# Fitting a nanobody to the helical face of a DUF2267 protein

How does a binder hold a surface where small, nonpolar side chains lie among charged ones? Alanine and valine offer little to wrap around, while burying a neighbouring charge costs hydration unless a partner is supplied. A largely helical site on a DUF2267 domain-containing protein from unclassified Nitrospirota poses this problem. All structures and binding effects described here are predicted by computation, not measured.

Target sequence: MKYDDFAQFVKERTRFRSDEDANRAISSVIELLGQRISSSQAVDIAAALPPEVRPYLMQRVQTPEAEPFALEKFLSAVGERTGVDRAAAGEQARAVLSVVGEWLPREELRDTLAQLPNEMRGFFEWMKKAA

Starting nanobody: QVQLVESGGGLVQAGGSLRLSCAASGYTDSIPYAGWYRQAPGKERELVAGIFIEEGIIYYADSVKGRFTISRDNAKNTVYLQMNSLKPEDTAVYYCAAKGGIGPSVKYWGQGTQVTVSS

Numbering is sequential along each chain, with no antibody scheme applied. Each candidate is made from the best design so far, called the parent, and compared with it.

## 1. F52V and G103R

Binder F52, in CDR2, rests against target V43, A46, A47, R54 and M58. G103, in CDR3, has no stable contact. The predicted consequence of F52V with G103R is weakened binding, and the parent stays.

The candidate cannot be placed reliably on the target. Losing the broad aromatic ring is a plausible cause, but the two effects cannot be separated here.

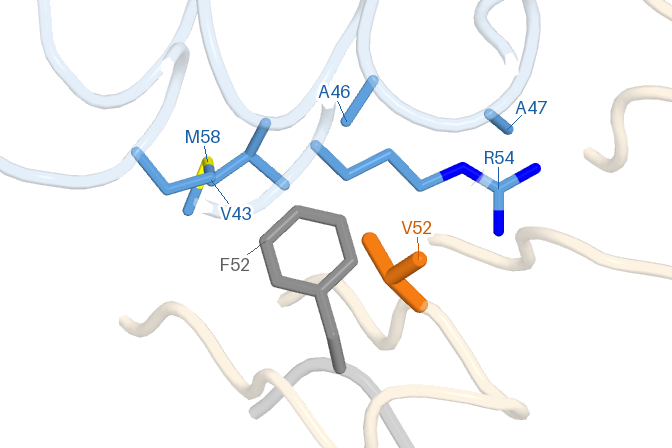
F52V beside target V43, A46, A47, R54 and M58, with the old side chain gray, the new one orange and target residues blue. Here and below, any dashes link polar atoms that lie close in one sampled model; the discussion ignores those that don't recur across predictions.

## 2. P32V

P32, in CDR1, only grazes target R54. For this binder, P32V is predicted to help binding greatly, and the candidate becomes the parent.

V32 packs against target A47 and R54. Its branched side chain probably fits the alanine methyl and the arginine's hydrocarbon stem better, and removing proline may also relax the loop.

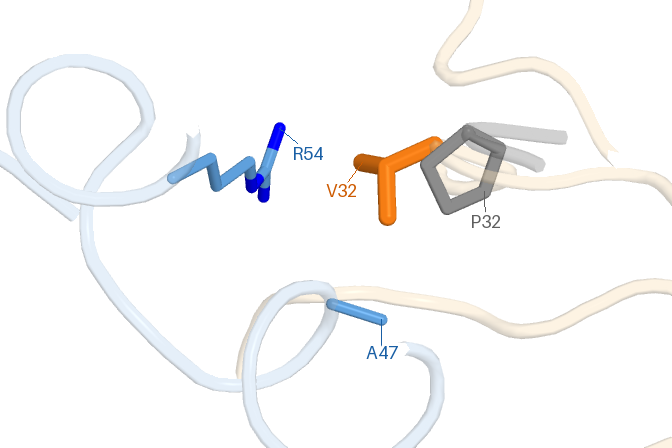
P32V with target A47 and R54.

## 3. F52I, Y59N and G101E

F52 covers its nonpolar patch. Y59, also in CDR2, hydrogen-bonds to target S39 and lies against S39, M58 and V61, while G101 in CDR3 brushes A47 and A48. With F52I, Y59N and G101E, predicted binding comes out much weaker than for the parent, which is kept.

No dependable binding arrangement emerges. Two rings disappear and a charge arrives near alanines, any of which could be costly.

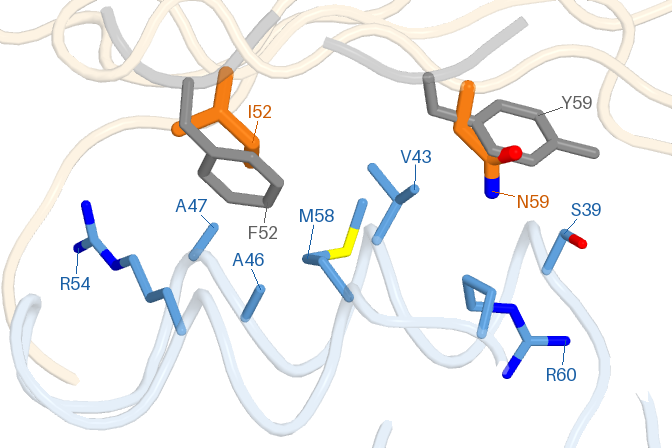
Y59N and F52I near target S39, V43, A46, A47, R54 and M58.

## 4. I102G and P104Y

Neither I102 nor P104, both in CDR3, holds a lasting contact. On a first look at the prediction, I102G with P104Y seems to help binding, and both are carried forward.

G102 forms a backbone-to-backbone hydrogen bond with target A47, and Y104 lightly touches target P105. Binder E55 stops packing on target R54. Glycine's flexibility may let the loop approach the helix, though this pair alone cannot assign the credit.

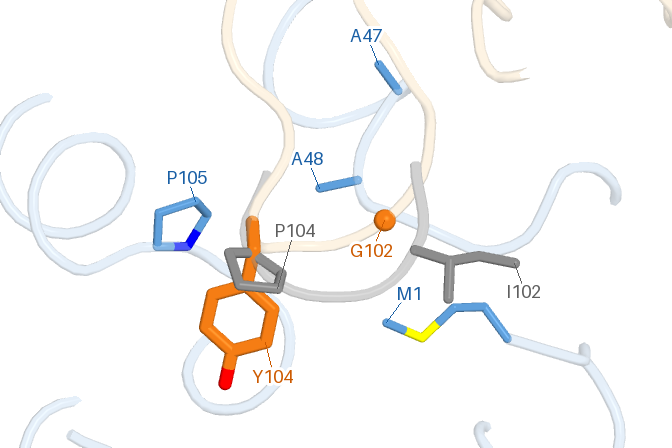
I102G and P104Y with target M1, A47, A48 and P105.

## 5. F52V and G100M

F52 still spans its patch, and G100 in CDR3 just reaches target A47. F52V with G100M yields a binder expected to grip the target far less firmly, so neither is adopted.

Its position on the target is uncertain. Valine at 52 is again a suspect, although methionine could also crowd CDR3.

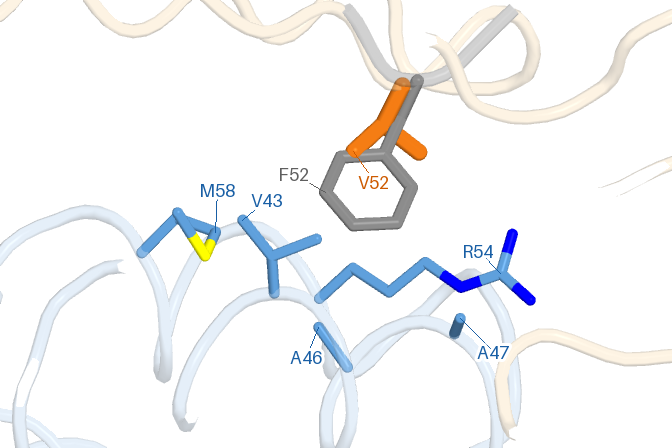
F52V, laid onto the parent's pose, with target V43, A46, A47, R54 and M58.

## 6. F52N

Here only the ring against target V43, A46, A47, R54 and M58 is replaced. After F52N, the binder is predicted to show a large loss in affinity, and the parent stands.

Again no trustworthy pose is found, and now position 52 alone is responsible. A short polar amide is presumably a poor cover for a mostly hydrocarbon surface.

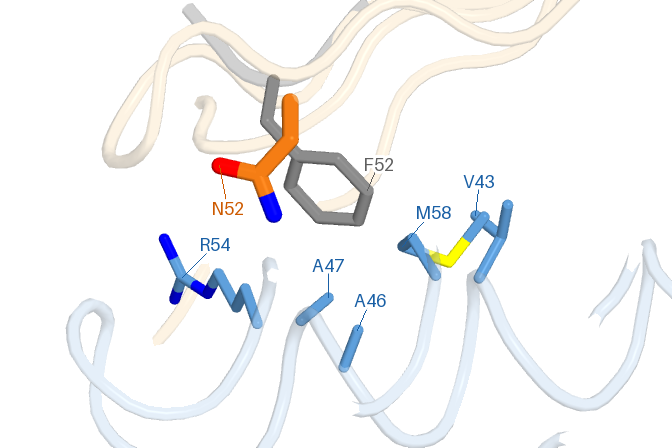
F52N, superimposed on the parent's pose, with target V43, A46, A47, R54 and M58.

## 7. Y33K and Y59V

Y33, in CDR1, sits on target V43. Y59 hydrogen-bonds to target S39 and contacts S39, M58, V61 and Q62. The computed consequence of Y33K with Y59V is greatly weakened binding, and the pair is dropped.

The complex is too uncertain for contacts to be read. Lysine brings charge toward a valine, and valine at 59 lacks tyrosine's reach and hydroxyl, so either may contribute.

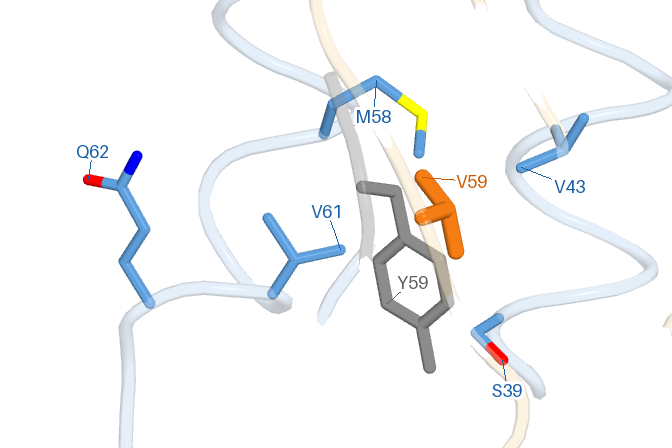
Y59V with target S39, V43, M58, V61 and Q62.

## 8. Y33W, G100T and G103R

Y33 contacts target V43, G100 grazes A47, and G103 skims M1, A48, W103, L104 and P105. For this binder, Y33W, G100T and G103R together are predicted to help binding, giving a new parent.

W33 stays on V43 and T100 remains at the edge of A47. R103 packs on target W103 and hydrogen-bonds to the backbone of target E102. Framework Y37 gains packing and a hydrogen bond with target S40, while Y59 leaves M58. The benefit belongs to the set, but G103R is evidently compatible with a good design.

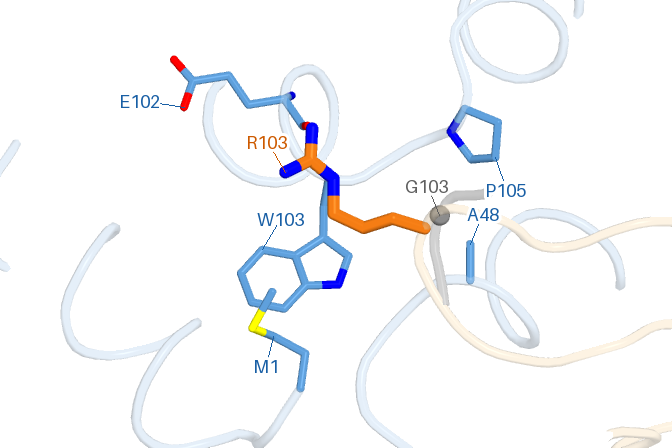
G103R with target M1, A48, E102, W103 and P105.

## 9. G102I

Binder G102 makes the backbone hydrogen bond to target A47. With G102I, modelled binding comes out weaker than for the parent, so glycine stays.

I102 packs on target A48 and L49, and binder E55 reaches P51, but the A47 bond is lost, as is the bond from binder R103 to target E102. This reversal supports glycine's role in candidate 4: a close backbone approach appears to outweigh extra packing.

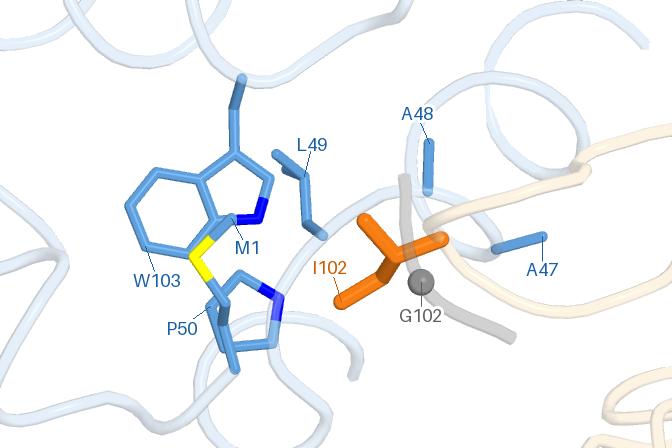
G102I with target A47, A48, L49 and P50.

## 10. F52G

The F52 ring still bridges target V43, A46, A47, R54 and M58. At first pass, F52G seems to hurt predicted binding severely, and it is discarded.

G52 holds no stable contact, and binder I57 loses its packing on target R54 and M58. The ring probably supports neighbouring CDR2 contacts as well as making its own.

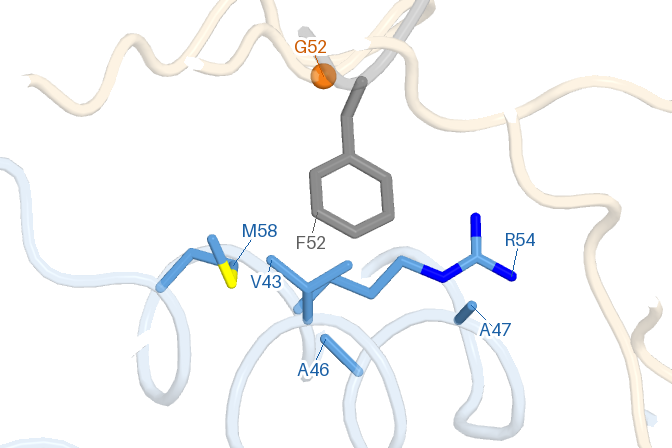
F52G with target V43, A46, A47, R54 and M58.

## 11. R103T

Binder R103 lies on target W103 and bonds to the E102 backbone. R103T yields a binder predicted to grip the target about as firmly as the parent, which is retained.

T103 keeps the tryptophan contact without the hydrogen bond. Arginine's charge and that bond therefore seem dispensable, perhaps because water competes well for the same groups.

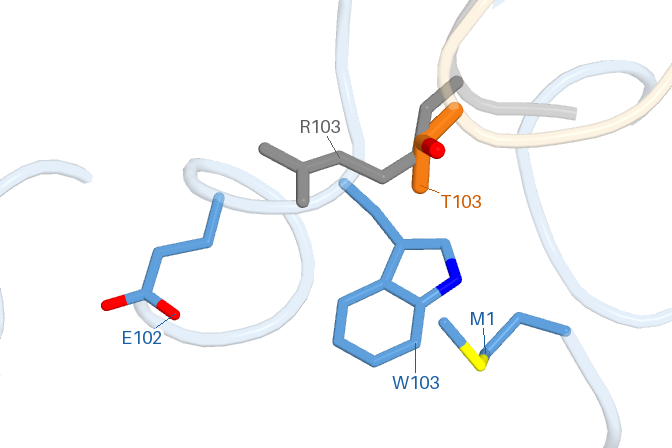
R103T with target M1, E102 and W103.

## 12. E55S, K99F and G101W

E55 in CDR2 forms a salt bridge with target R54. K99 in CDR3 forms another with E108 and packs on D44 and A47, while G101 brushes A47 and R54. After E55S, K99F and G101W, a large loss in affinity is expected, and none is kept.

The binder shifts. S55 has no steady partner, F99 contacts target A47, A48, P105 and E108, and W101 meets M1 and P51. Binder W33, Y37 and L47 gain contacts, but V32 loses its packing and Y37 its bond to S40. The added aromatic surface apparently cannot repay two lost salt bridges and a disturbed fit.

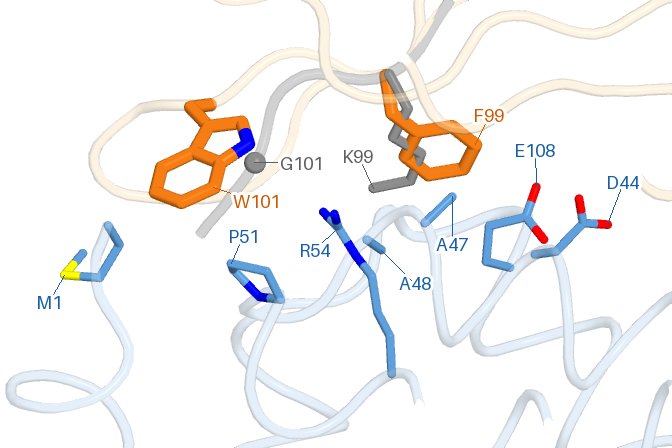
K99F and G101W, with the parent laid onto the new pose, near target M1, D44, A47, A48, P51, R54 and E108.

## 13. T100V

T100 makes only glancing contact with target A47, and valine swaps its hydroxyl for a methyl. The predicted consequence of T100V is greatly weakened binding, so threonine remains.

V100 has no lasting target contact. Binder G102 loses its bond to A47, V32 leaves R54 and Y37 stops packing on S40, although E55 gains P51 and R103 bonds to the target W103 backbone. Direct contacts at 100 do not explain so large an effect. Since glycine also served here, a hydrophobic side chain may distort the loop.

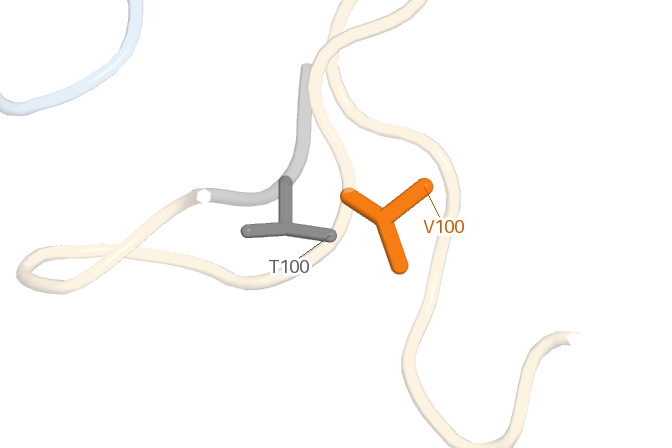
T100V, with no target residue close enough to be drawn.

## 14. K99H

K99 lies along target D44 and A47 and pairs with E108. For this binder, K99H is computed to hinder binding and is not adopted.

H99 retains the packing and hydrogen-bonds to D44, but the E108 salt bridge goes, along with binder Y37's contacts to S40. Histidine is shorter and mostly neutral, which probably suits this acidic region less well.

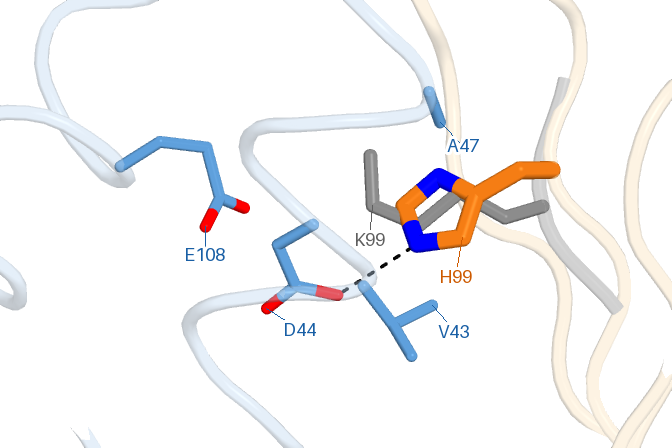
K99H with target V43, D44, A47 and E108.

## 15. S105L and K107Y

In CDR3, S105 lightly touches target A47, P105 and E108, and K107 forms a salt bridge with D44. With S105L and K107Y, predicted binding comes out weaker than for the parent, which stays.

L105 packs on target A47, A48, P105 and E108. Y107 packs on and hydrogen-bonds to D44, whose salt bridge passes to binder K99. However, framework Y37 and L47 both lose target S40, suggesting that added bulk in CDR3 tilts the framework away.

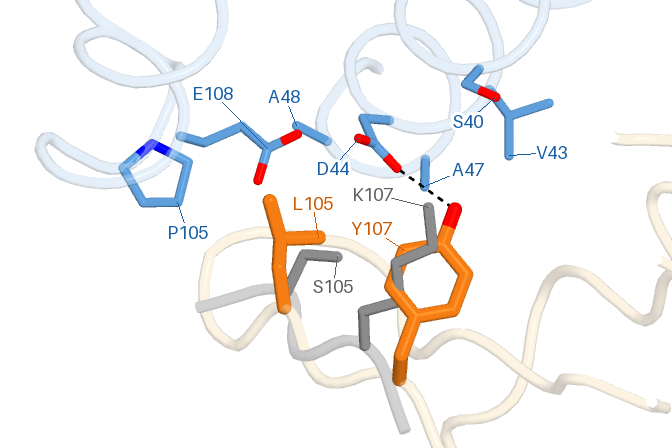
S105L and K107Y with target S40, D44, A47, A48, P105 and E108.

## 16. I58L, K99N and G101L

I58 in CDR2 has no stable contact, K99 engages target D44, A47 and E108, and G101 grazes A47 and R54. An initial reading suggests that I58L, K99N and G101L hurt predicted binding, and the parent is unchanged.

L58 remains unengaged and L101 only brushes R54. N99 hydrogen-bonds to D44 and packs on A47 but misses E108. Binder Y37 loses S40, and G102 its backbone bond. The resemblance to K99H implicates the lost lysine without isolating it.

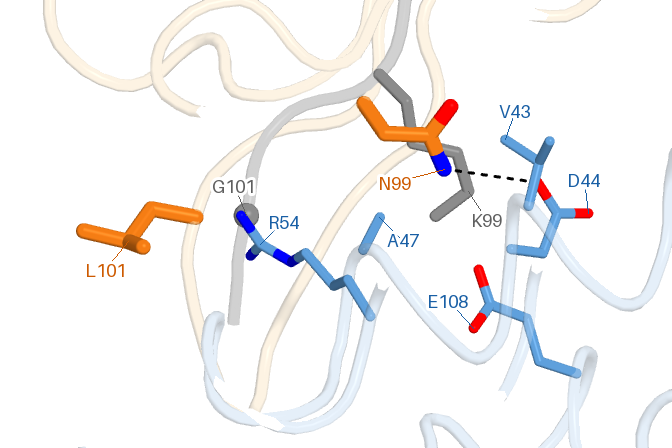
K99N and G101L with target V43, D44, A47, R54 and E108.

## 17. E55I

Binder E55 pairs with target R54. After E55I, the binder is expected to show a loss in affinity, so glutamate is kept.

I55 packs on R54 and binder Y59 regains M58, but the salt bridge is gone. Covering the arginine seems less useful than complementing its charge.

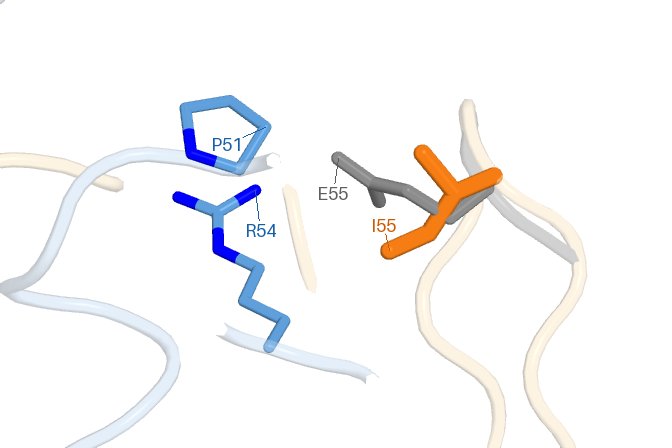
E55I with target P51 and R54.

## What this target wants from a binder

The best design is candidate 8, carrying P32V, Y33W, G100T, I102G, G103R and P104Y. Its modelled interface is confident, and it is predicted to bind far better than the start.

Final sequence: QVQLVESGGGLVQAGGSLRLSCAASGYTDSIVWAGWYRQAPGKERELVAGIFIEEGIIYYADSVKGRFTISRDNAKNTVYLQMNSLKPEDTAVYYCAAKTGGRYSVKYWGQGTQVTVSS

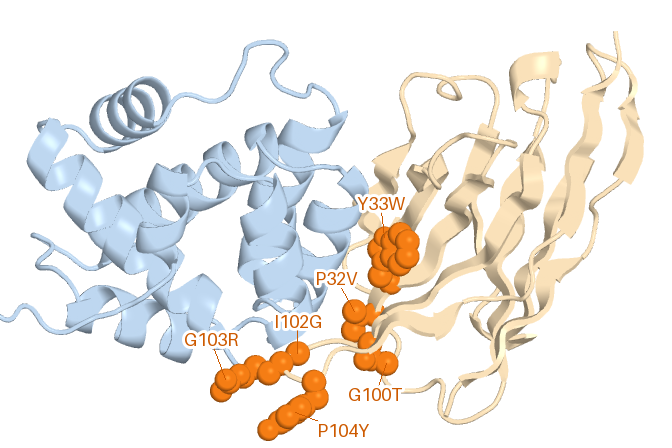
The final complex, with the target pale blue, the binder pale orange and side chains that differ from the start as orange spheres.

The predictions favor a nonpolar core: phenylalanine at binder position 52 over target V43, A46, A47, R54 and M58, and valine at 32 against A47 and R54. W33 and I57 flank it, while Y59, Y37 and L47 meet target S39 and S40, though none of these is tested alone.

They also favor complementary charges, with binder E55 facing target R54, K99 facing E108 and, less certainly, K107 facing D44. In CDR3 they prefer glycine at 102 for the backbone bond and threonine over valine at 100, while 103 accepts arginine or threonine against target W103.

They disfavor shrinking F52, trading salt bridges for neutral contacts, and adding hydrophobic bulk at 100 or 102. New packing is a poor bargain when it displaces the backbone bond to target A47 or the framework's contacts with S40.